The starting design is a 124-residue nanobody (VHH) with no reliably predicted position on its target, a DUF6894 domain-containing protein from Bradyrhizobium. All structures and binding changes described here come from computation, not from laboratory measurement.

Target: MARYFFHVSDGTLVLDDVGVELPDVASAQTTAIQLTAEILKDGMSGPLWSELCWRVEVTDSPQVGGQRFFVVNFSITS

Starting design: QLQLVESGGGLVQAGGSLRLSCTASGRSLGMGWFRQGPGKEREFVASIRWVPGQTYYADSVKGRFTISRDNAKNTLYLQMNSLKSEDTAVYYCAKGLNYRSLHIRNINQENLVWGKGTRVTVSS

A model of the two together, with the target as the first chain:
């Protein structure tokens, strides 16, 4: 069990200062993929997607500068 | 087009408990509760991120209120315990319209969708 912090950025950071206890990094990866899918579903009807680069950065810290476990990147390029 | 329907408000004695519900049509990345007391501005109470379910509370309600979500029913809950007269307000459910509203923290956030509200009255 460890606490994972799921930060979301499209150039503007939405910091996760609470985190969630998960059994392992594989569980954190599954959670990050699910979060990414929900972000995509929420934004697929908006006009701004072609101008944004997205990331879900999973770290060990509620603050900027923590140790990164992994990152999920997504972008739409025109 | 998106609807948020609150229920569970009512009259309760100080020290009592009440559970509010909010049913949303469709999923959201973040949902929360706000309240507006008589003659006051609408203020933040609590919020939850859809995934992975992190919660956040205003200092005035920490330890007394619990926000939770039933993903199968797409329903947001606010369990209010140890109620005080100052908790008297119309309680509004809110959801983020898009990804920039993932972490609902205050009334001034853009892109929030509001319910019609449910009244909670705490009598002494």
């Amino acid at each position: 069990m460890a606490r994972y912090f799921f930060h979301v950025s499209d150039g503007t950071l939405v910091l996760d200062d609470v985190g969630v206890e998960l059994p392992d990094v594989a569980s954190a990866q599954t959670t990050a993929i699910q979060l990414t899918a929900e972000i995509l579903k929420d934004g697929m009807s908006g006009p701004l997607w072609s101008e944004l680069c997205w990331r879900v950065e999973v770290t060990d810290s509620p603050q900027v500068g923590g140790q990164r476990f992994f990152v999920v990147n997504f972008s739409i390029t025109s | 087009q998106l609807q948020l329907v609150e229920s569970g408000g009512g009259l309760v004695q100080a020290g009592g408990s009440l559970r509010l519900s909010c049913t949303a049509s469709g999923r959201s990345l973040g949902m929360g509760w706000f309240r507006q007391g008589p003659g006051k501005e609408r203020e933040f109470v609590a919020s939850i991120r859809w995934v992975p379910g992190q919660t956040y509370y205003a200092d005035s309600v920490k330890g007394r209120f619990t926000i939770s979500r039933d993903n199968a029913k797409n329903t947001l809950y606010l369990q209010m315990n140890s109620l005080k007269s100052e908790d008297t307000a119309v309680y509004y459910c809110a959801k983020g319209l898009n990804y920039r509203s993932l972490h609902i923290r205050n009334i001034n956030q853009e892109n929030l969708v509001w319910g019609k509200g449910t009244r909670v009255t705490v009598s002494s």

Numbering is sequential along each chain rather than by an antibody scheme. Every swap is made in the binder, and each design is compared with its parent sequence, the best design up to that point.

The first design carries N98->D, which turns an amide with no assignable contacts into an acid. Its predicted effect on binding is a wash. The binder's position remains uncertain, and the swap is dropped.

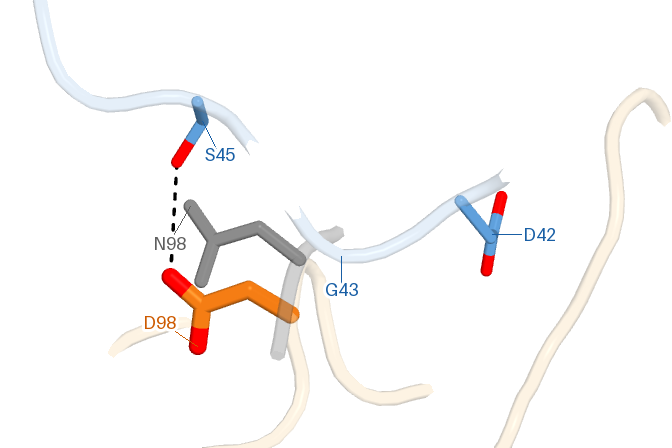
N98->D with target D42, G43 and S45, showing the old side chain in gray, the new one in orange and target residues in blue. Only one of the repeated predictions is pictured each time, with dashes for its possible hydrogen bonds; the text counts only contacts that most of the models share.

Q109->E and N111->Y replace two more amides without defined partners. Carrying both, the binder is predicted to be no different from the parent sequence. Neither new residue engages the target consistently, and neither is kept.

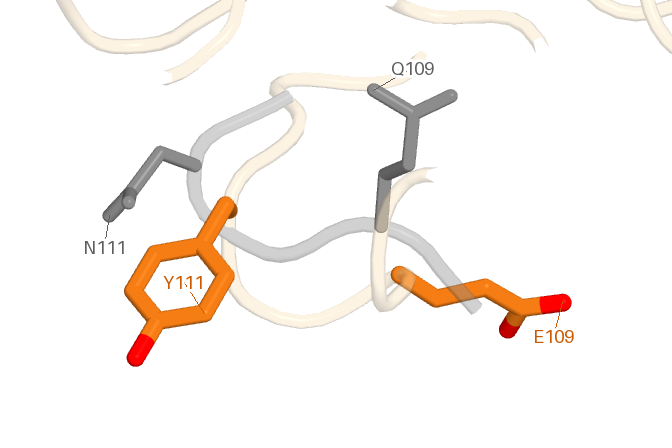
Q109->E and N111->Y, with no target residue near enough to draw.

Q54->Y puts an aromatic ring in place of a glutamine whose contacts are likewise undefined. Taken on its own, the swap appears to favor binding in the model, and it enters the parent sequence. Y54 lies against target D16, V18 and G19, hydrogen bonding to D16 and the G19 backbone. A broad ring with a polar tip plausibly anchors the binder on this loop, which offers both nonpolar surface and hydrogen-bond partners.

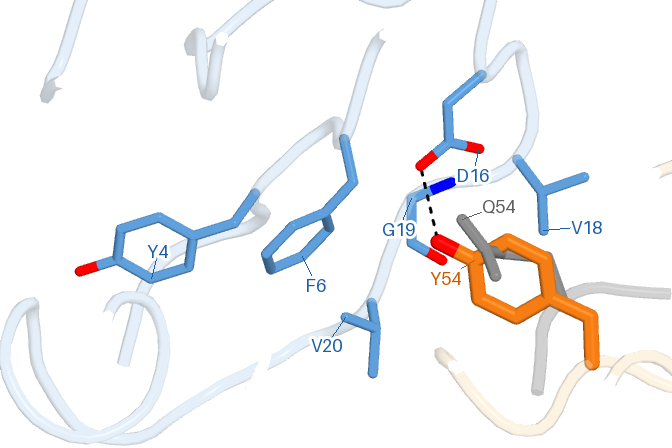
Q54->Y with target D16, V18, G19 and V20.

The next design pairs R27->N with the reversion Y54->Q. Binder R27 forms a salt bridge with target E38 and rests against the like-charged K41, while Y54 holds the loop. As a result of the swaps, predicted affinity decreases, and both are discarded. The binder again lacks a dependable position, as it did earlier with Q54, though losing the salt bridge may contribute.

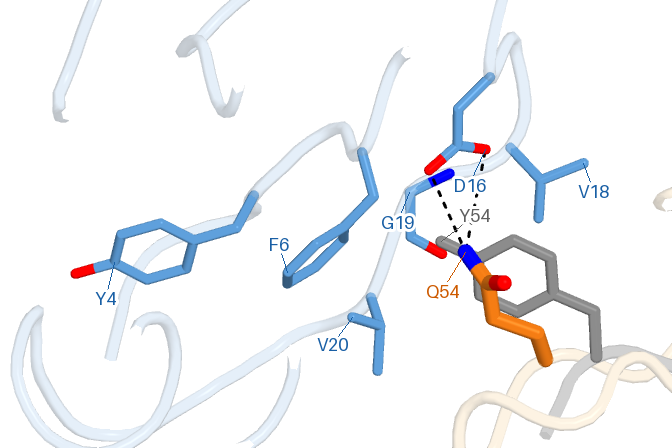
Y54->Q with target D16, V18, G19 and V20.

Y54->R exchanges the ring on target D16, V18 and G19 for a flexible cation. This variant loses a great deal of predicted affinity and cannot be placed reliably, so tyrosine stays. Positive charge near the acidic D16 seems to be no substitute for the ring's fit.

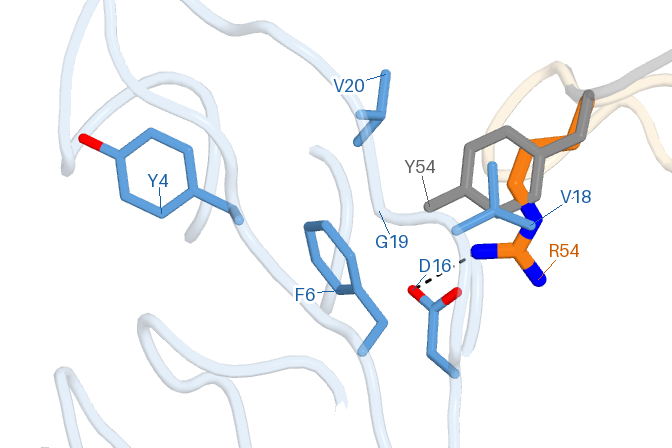
Y54->R with target F6, D16, V18 and G19.

N98->D returns, now in a parent sequence where N98 grazes target D42. The swap is predicted to leave the interaction essentially unchanged and is not kept. D98 makes the same marginal contact, suggesting that charge matters little here.

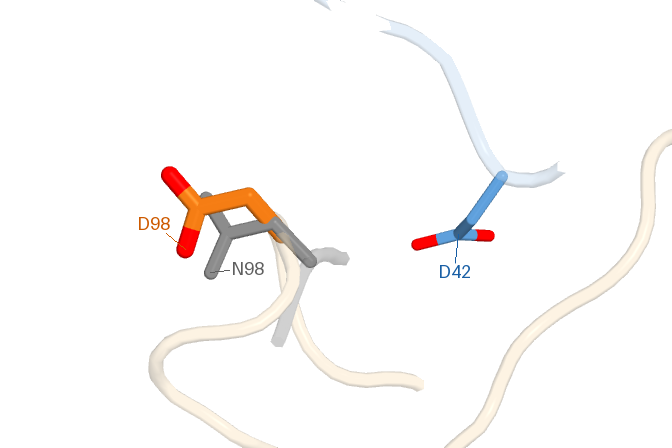
N98->D with target D42.

Y99->T shrinks a residue that sits against target V8, D10, V14, I39 and W54 and hydrogen bonds to D10. The computed result is a probable wash, and Y99 remains. T99 retains only V8 and W54. Elsewhere, binder R49 gains a hydrogen bond to the target F6 backbone, while binder H103 loses its bond to the L15 backbone. The remaining nonpolar contact may be enough.

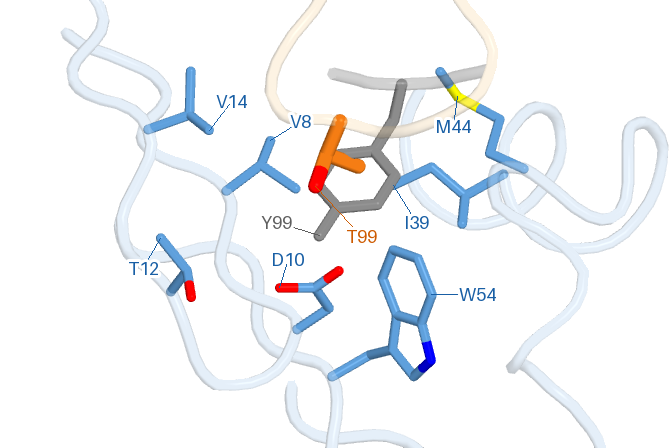
Y99->T with target V8, D10, V14, I39 and W54.

R49->M and Y99->H alter an arginine that brushes target F6 and L35 and the tyrosine on the patch around target V8. With both, the binder is predicted to be weaker than the parent sequence, which stands. Its placement becomes uncertain. Histidine may suit the largely nonpolar patch poorly, but the two effects cannot be separated.

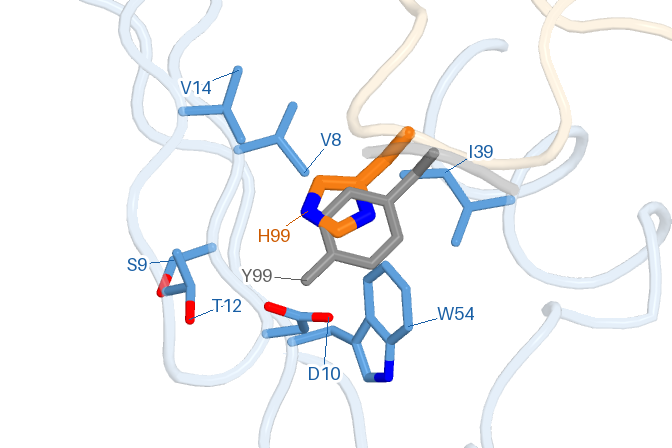
Y99->H with target V8, D10, I39 and W54.

Y99->R and R100->V change the same tyrosine and its neighbor, which forms a salt bridge with target D10. Together they appear to disfavor binding in the model and are dropped. No reliable arrangement emerges. Either a charge on the nonpolar patch or the missing salt bridge could be responsible.

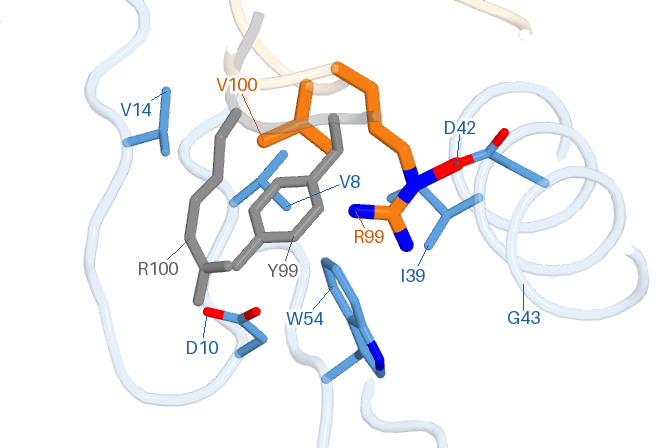
Y99->R and R100->V with target V8, D10, I39 and W54.

W50->R and S101->A replace residues that make no consistent target contact. Predicted affinity increases, and both swaps are carried forward. R50 lies against target E38 and forms a salt bridge with it, A101 remains unengaged, and binder Y54 now also reaches target V20. The charge pair on the target helix is a likely explanation, although R50 is not tested alone.

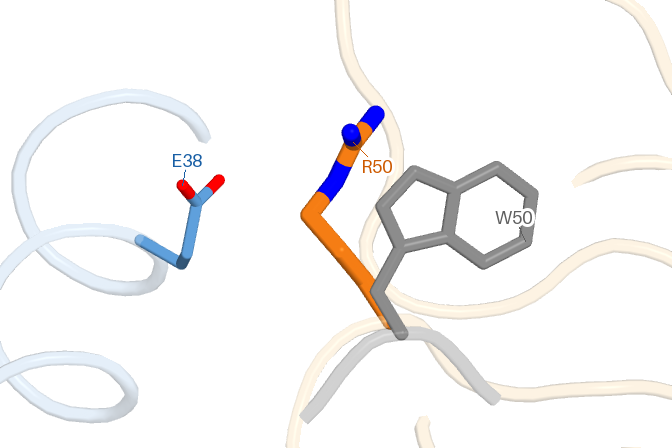
W50->R with target E38.

S28->T and Y54->E change a serine that skims target D42 and the tyrosine covering D16, V18, G19 and V20. The variant loses predicted affinity and is set aside. The binder shifts, leaving E54 in only glancing contact with target R3, G19, V20 and E21. Binder P52 and L102 lose packing, although R49 gains a salt bridge to target D16. A carboxylate is probably a poor replacement for a ring beside an acidic loop.

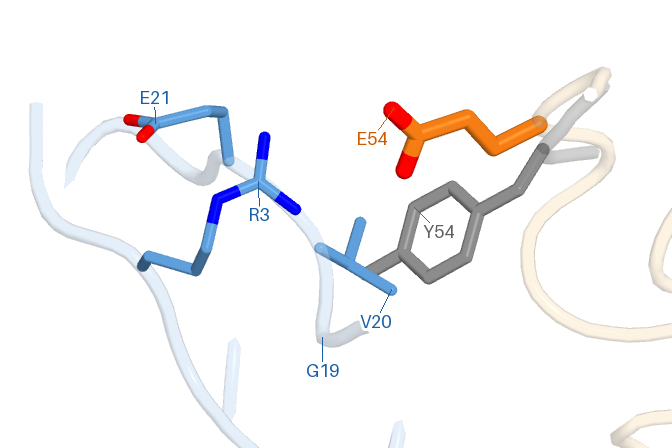
Y54->E with target R3, G19, V20 and E21, the old binder overlaid on the new pose.

N98->D is next combined with H103->N. N98 lightly touches target D42, and H103 hydrogen bonds to the target L15 backbone. The pair strengthens the modelled interaction and joins the parent sequence. N103 preserves the backbone bond, and D98 grazes target P47. Binder R49 gains a salt bridge to target D16 and a bond to the F6 backbone, while Y54 loses its bond to G19. The earlier neutrality of N98->D points toward N103 or the combination, though the background has changed.

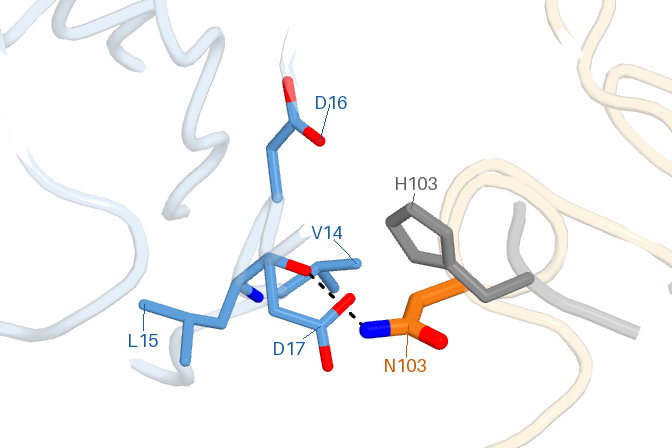
H103->N with target V14, L15, D16 and D17.

L97->K and N111->Y replace a leucine that just reaches target D42 and an asparagine with no regular partner. The prediction is a large impairment, and neither is adopted. The new residues add no contacts, while binder R49 loses its salt bridge to target D16 and N103 its bond to L15. The effect may be indirect, through the shape of the binder's long third loop.

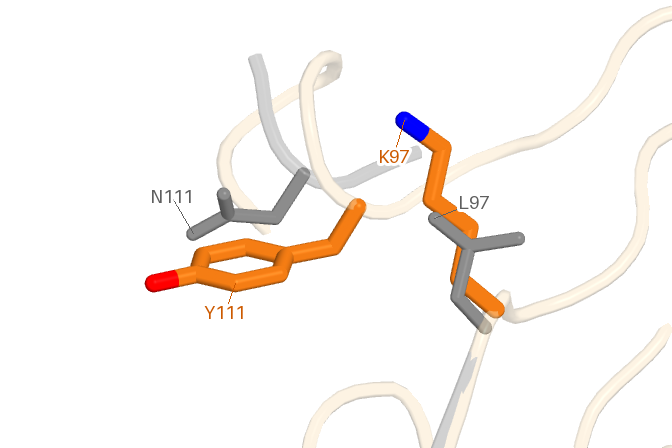
L97->K and N111->Y, with no target residue near enough to draw.

S28->T and I104->Y act on two residues without consistent contacts in the parent sequence. Carrying them, the binder is expected to be far weaker, so both are dropped. Y104 nevertheless meets target V14, L15 and D16 and hydrogen bonds to the F6 backbone. Meanwhile binder R49 loses its bond to that backbone and its packing against D16, and binder L29 leaves target I39. The larger ring may gain its contacts at the expense of existing ones.

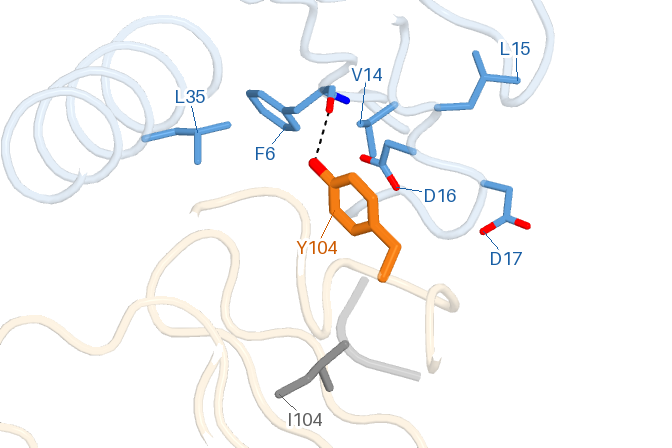
I104->Y with target F6, V14, L15 and D16, the old binder overlaid on the new pose.

S28->T, G96->P and N111->Y all replace residues with no lasting hold on the target. Taken together, they appear to favor binding in the model, and all three are kept. None of the new residues engages the target. Binder Y54 regains its bond to the target G19 backbone, while R49 lets go of F6 and D16. These contacts do not explain the gain. Proline may stiffen the binder loop, but its effect is not isolated.

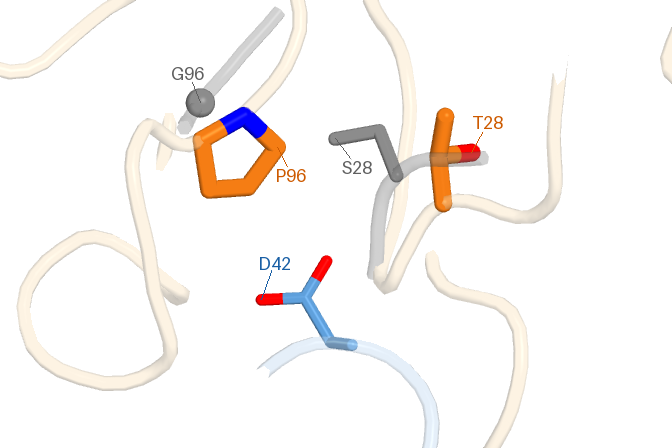
S28->T and G96->P with target D42.

R50->K and R100->N replace one arginine paired with target E38 and another that now only skims D10 and V14. As a result, computed affinity decreases sharply, and both arginines stay. K50 keeps the salt bridge and N100 the light contacts, but binder R27 loses its own bridge to E38, and binder L29 trades target I39 and D42 for L35. The cost may lie in this rearrangement along the helix.

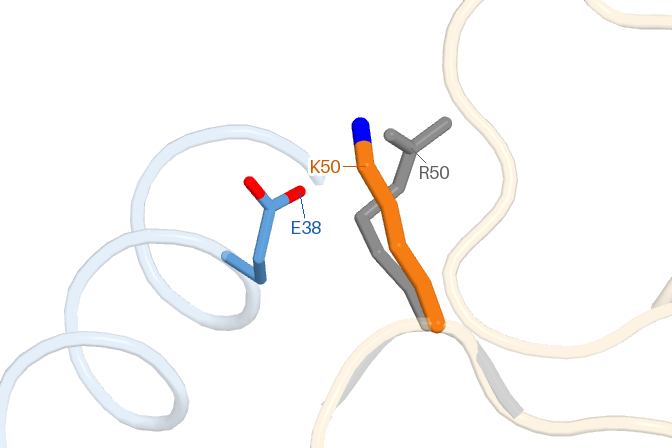
R50->K with target E38.

R27->K and R49->L change the arginine against target E38 and K41 and another that currently has no firm partner. The variant loses much of its predicted affinity and is discarded. Neither new residue holds the target, binder P52 leaves target F6, and N103 loses its bond to L15. Arginine's longer reach may matter at position 27, although R49->L could share the blame.

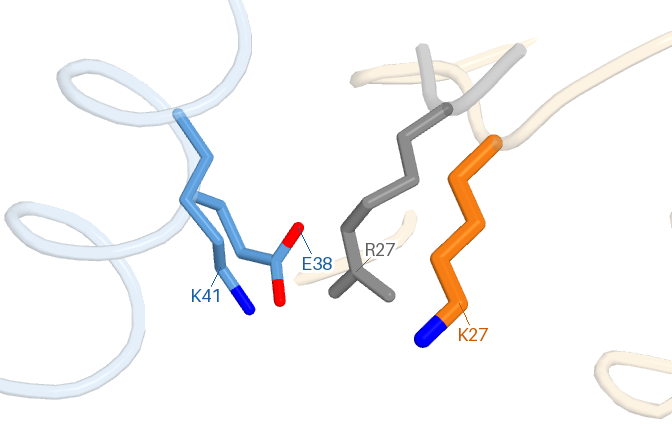
R27->K with target E38 and K41.

V51->F enlarges a residue resting on target Q34 and L35, and Y99->F removes the hydroxyl from the tyrosine bonded to target D10. The pair is predicted to strengthen the interaction and is retained. F51 extends its coverage to target T31, while F99 keeps V8, D10, I39 and W54 without the hydrogen bond. Binder P52 moves from target F6 to V20. Broader packing on the helix may explain the gain, and the hydroxyl at position 99 seems dispensable.

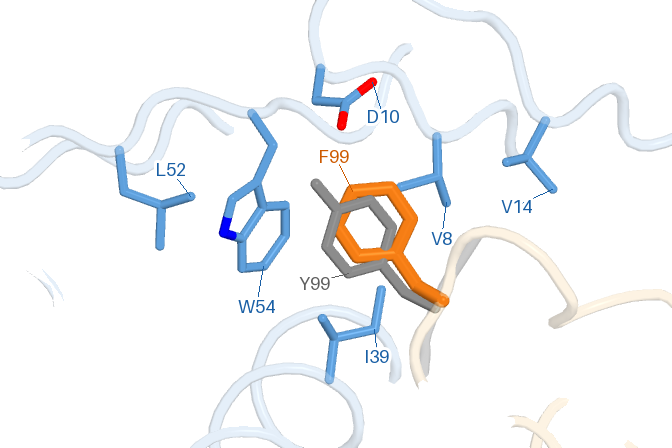
Y99->F with target V8, D10, I39 and W54.

Y54->L and R105->Y replace the tyrosine on target D16, V18, G19 and V20 and an arginine that forms a salt bridge with target D17. The modelled result is a large impairment, and the parent sequence stands. L54 touches only V20. Y105 lies against D17 and hydrogen bonds to it, and binder R100 gains a salt bridge to target D10. These gains apparently cannot offset the lost loop contacts and the lost charge pair at D17.

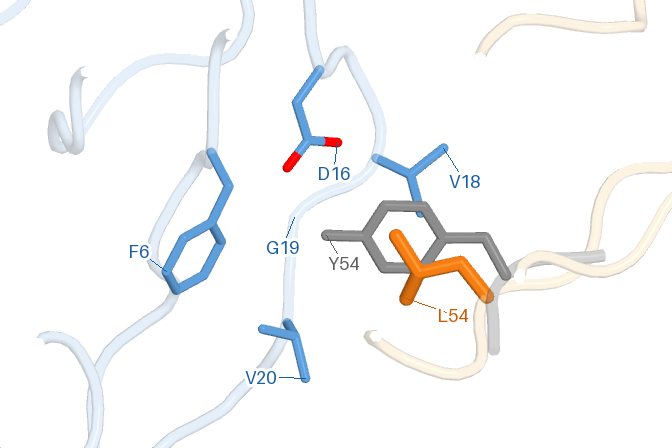
Y54->L with target D16, V18, G19 and V20.

The best design overall carries S28->T, W50->R, V51->F, Q54->Y, G96->P, N98->D, Y99->F, S101->A, H103->N and N111->Y. It is predicted to bind far better than the starting design, and its interface is modelled with confidence.

Final design: QLQLVESGGGLVQAGGSLRLSCTASGRTLGMGWFRQGPGKEREFVASIRRFPGYTYYADSVKGRFTISRDNAKNTLYLQMNSLKSEDTAVYYCAKPLDFRALNIRNINQEYLVWGKGTRVTVSS

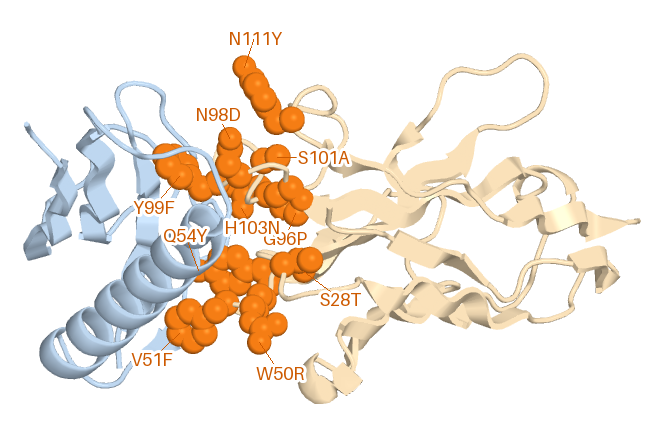
The final complex, with the target in pale blue, the binder in pale orange and side chains that differ from the start as orange spheres.

The predictions favor, above all, tyrosine at binder position 54, where it covers target D16, V18, G19 and V20 and hydrogen bonds to the loop. Every design with glutamine, arginine, glutamate or leucine there fares worse than its tyrosine counterpart. Nearby, binder P52 and Y56 supply packing on target V20 and V18, the polar N103 bonds to the L15 backbone, and the basic R105 pairs with D17.

On the target helix, the favored arrangement has binder arginines 27 and 50 paired with E38, and hydrophobic side chains at 29 and 51 lying along the surface from T31 to D42. Binder position 99 suits an uncharged residue that can pack against target V8 and W54. Phenylalanine, tyrosine and threonine all serve, whereas designs containing histidine or arginine there fall behind.

With less certainty, since each swap comes with another, the predictions also argue against lysine at binder positions 27, 50 or 97 and tyrosine at 104. They favor preserving the hold on both the target loop and the helix over adding contacts that disturb either.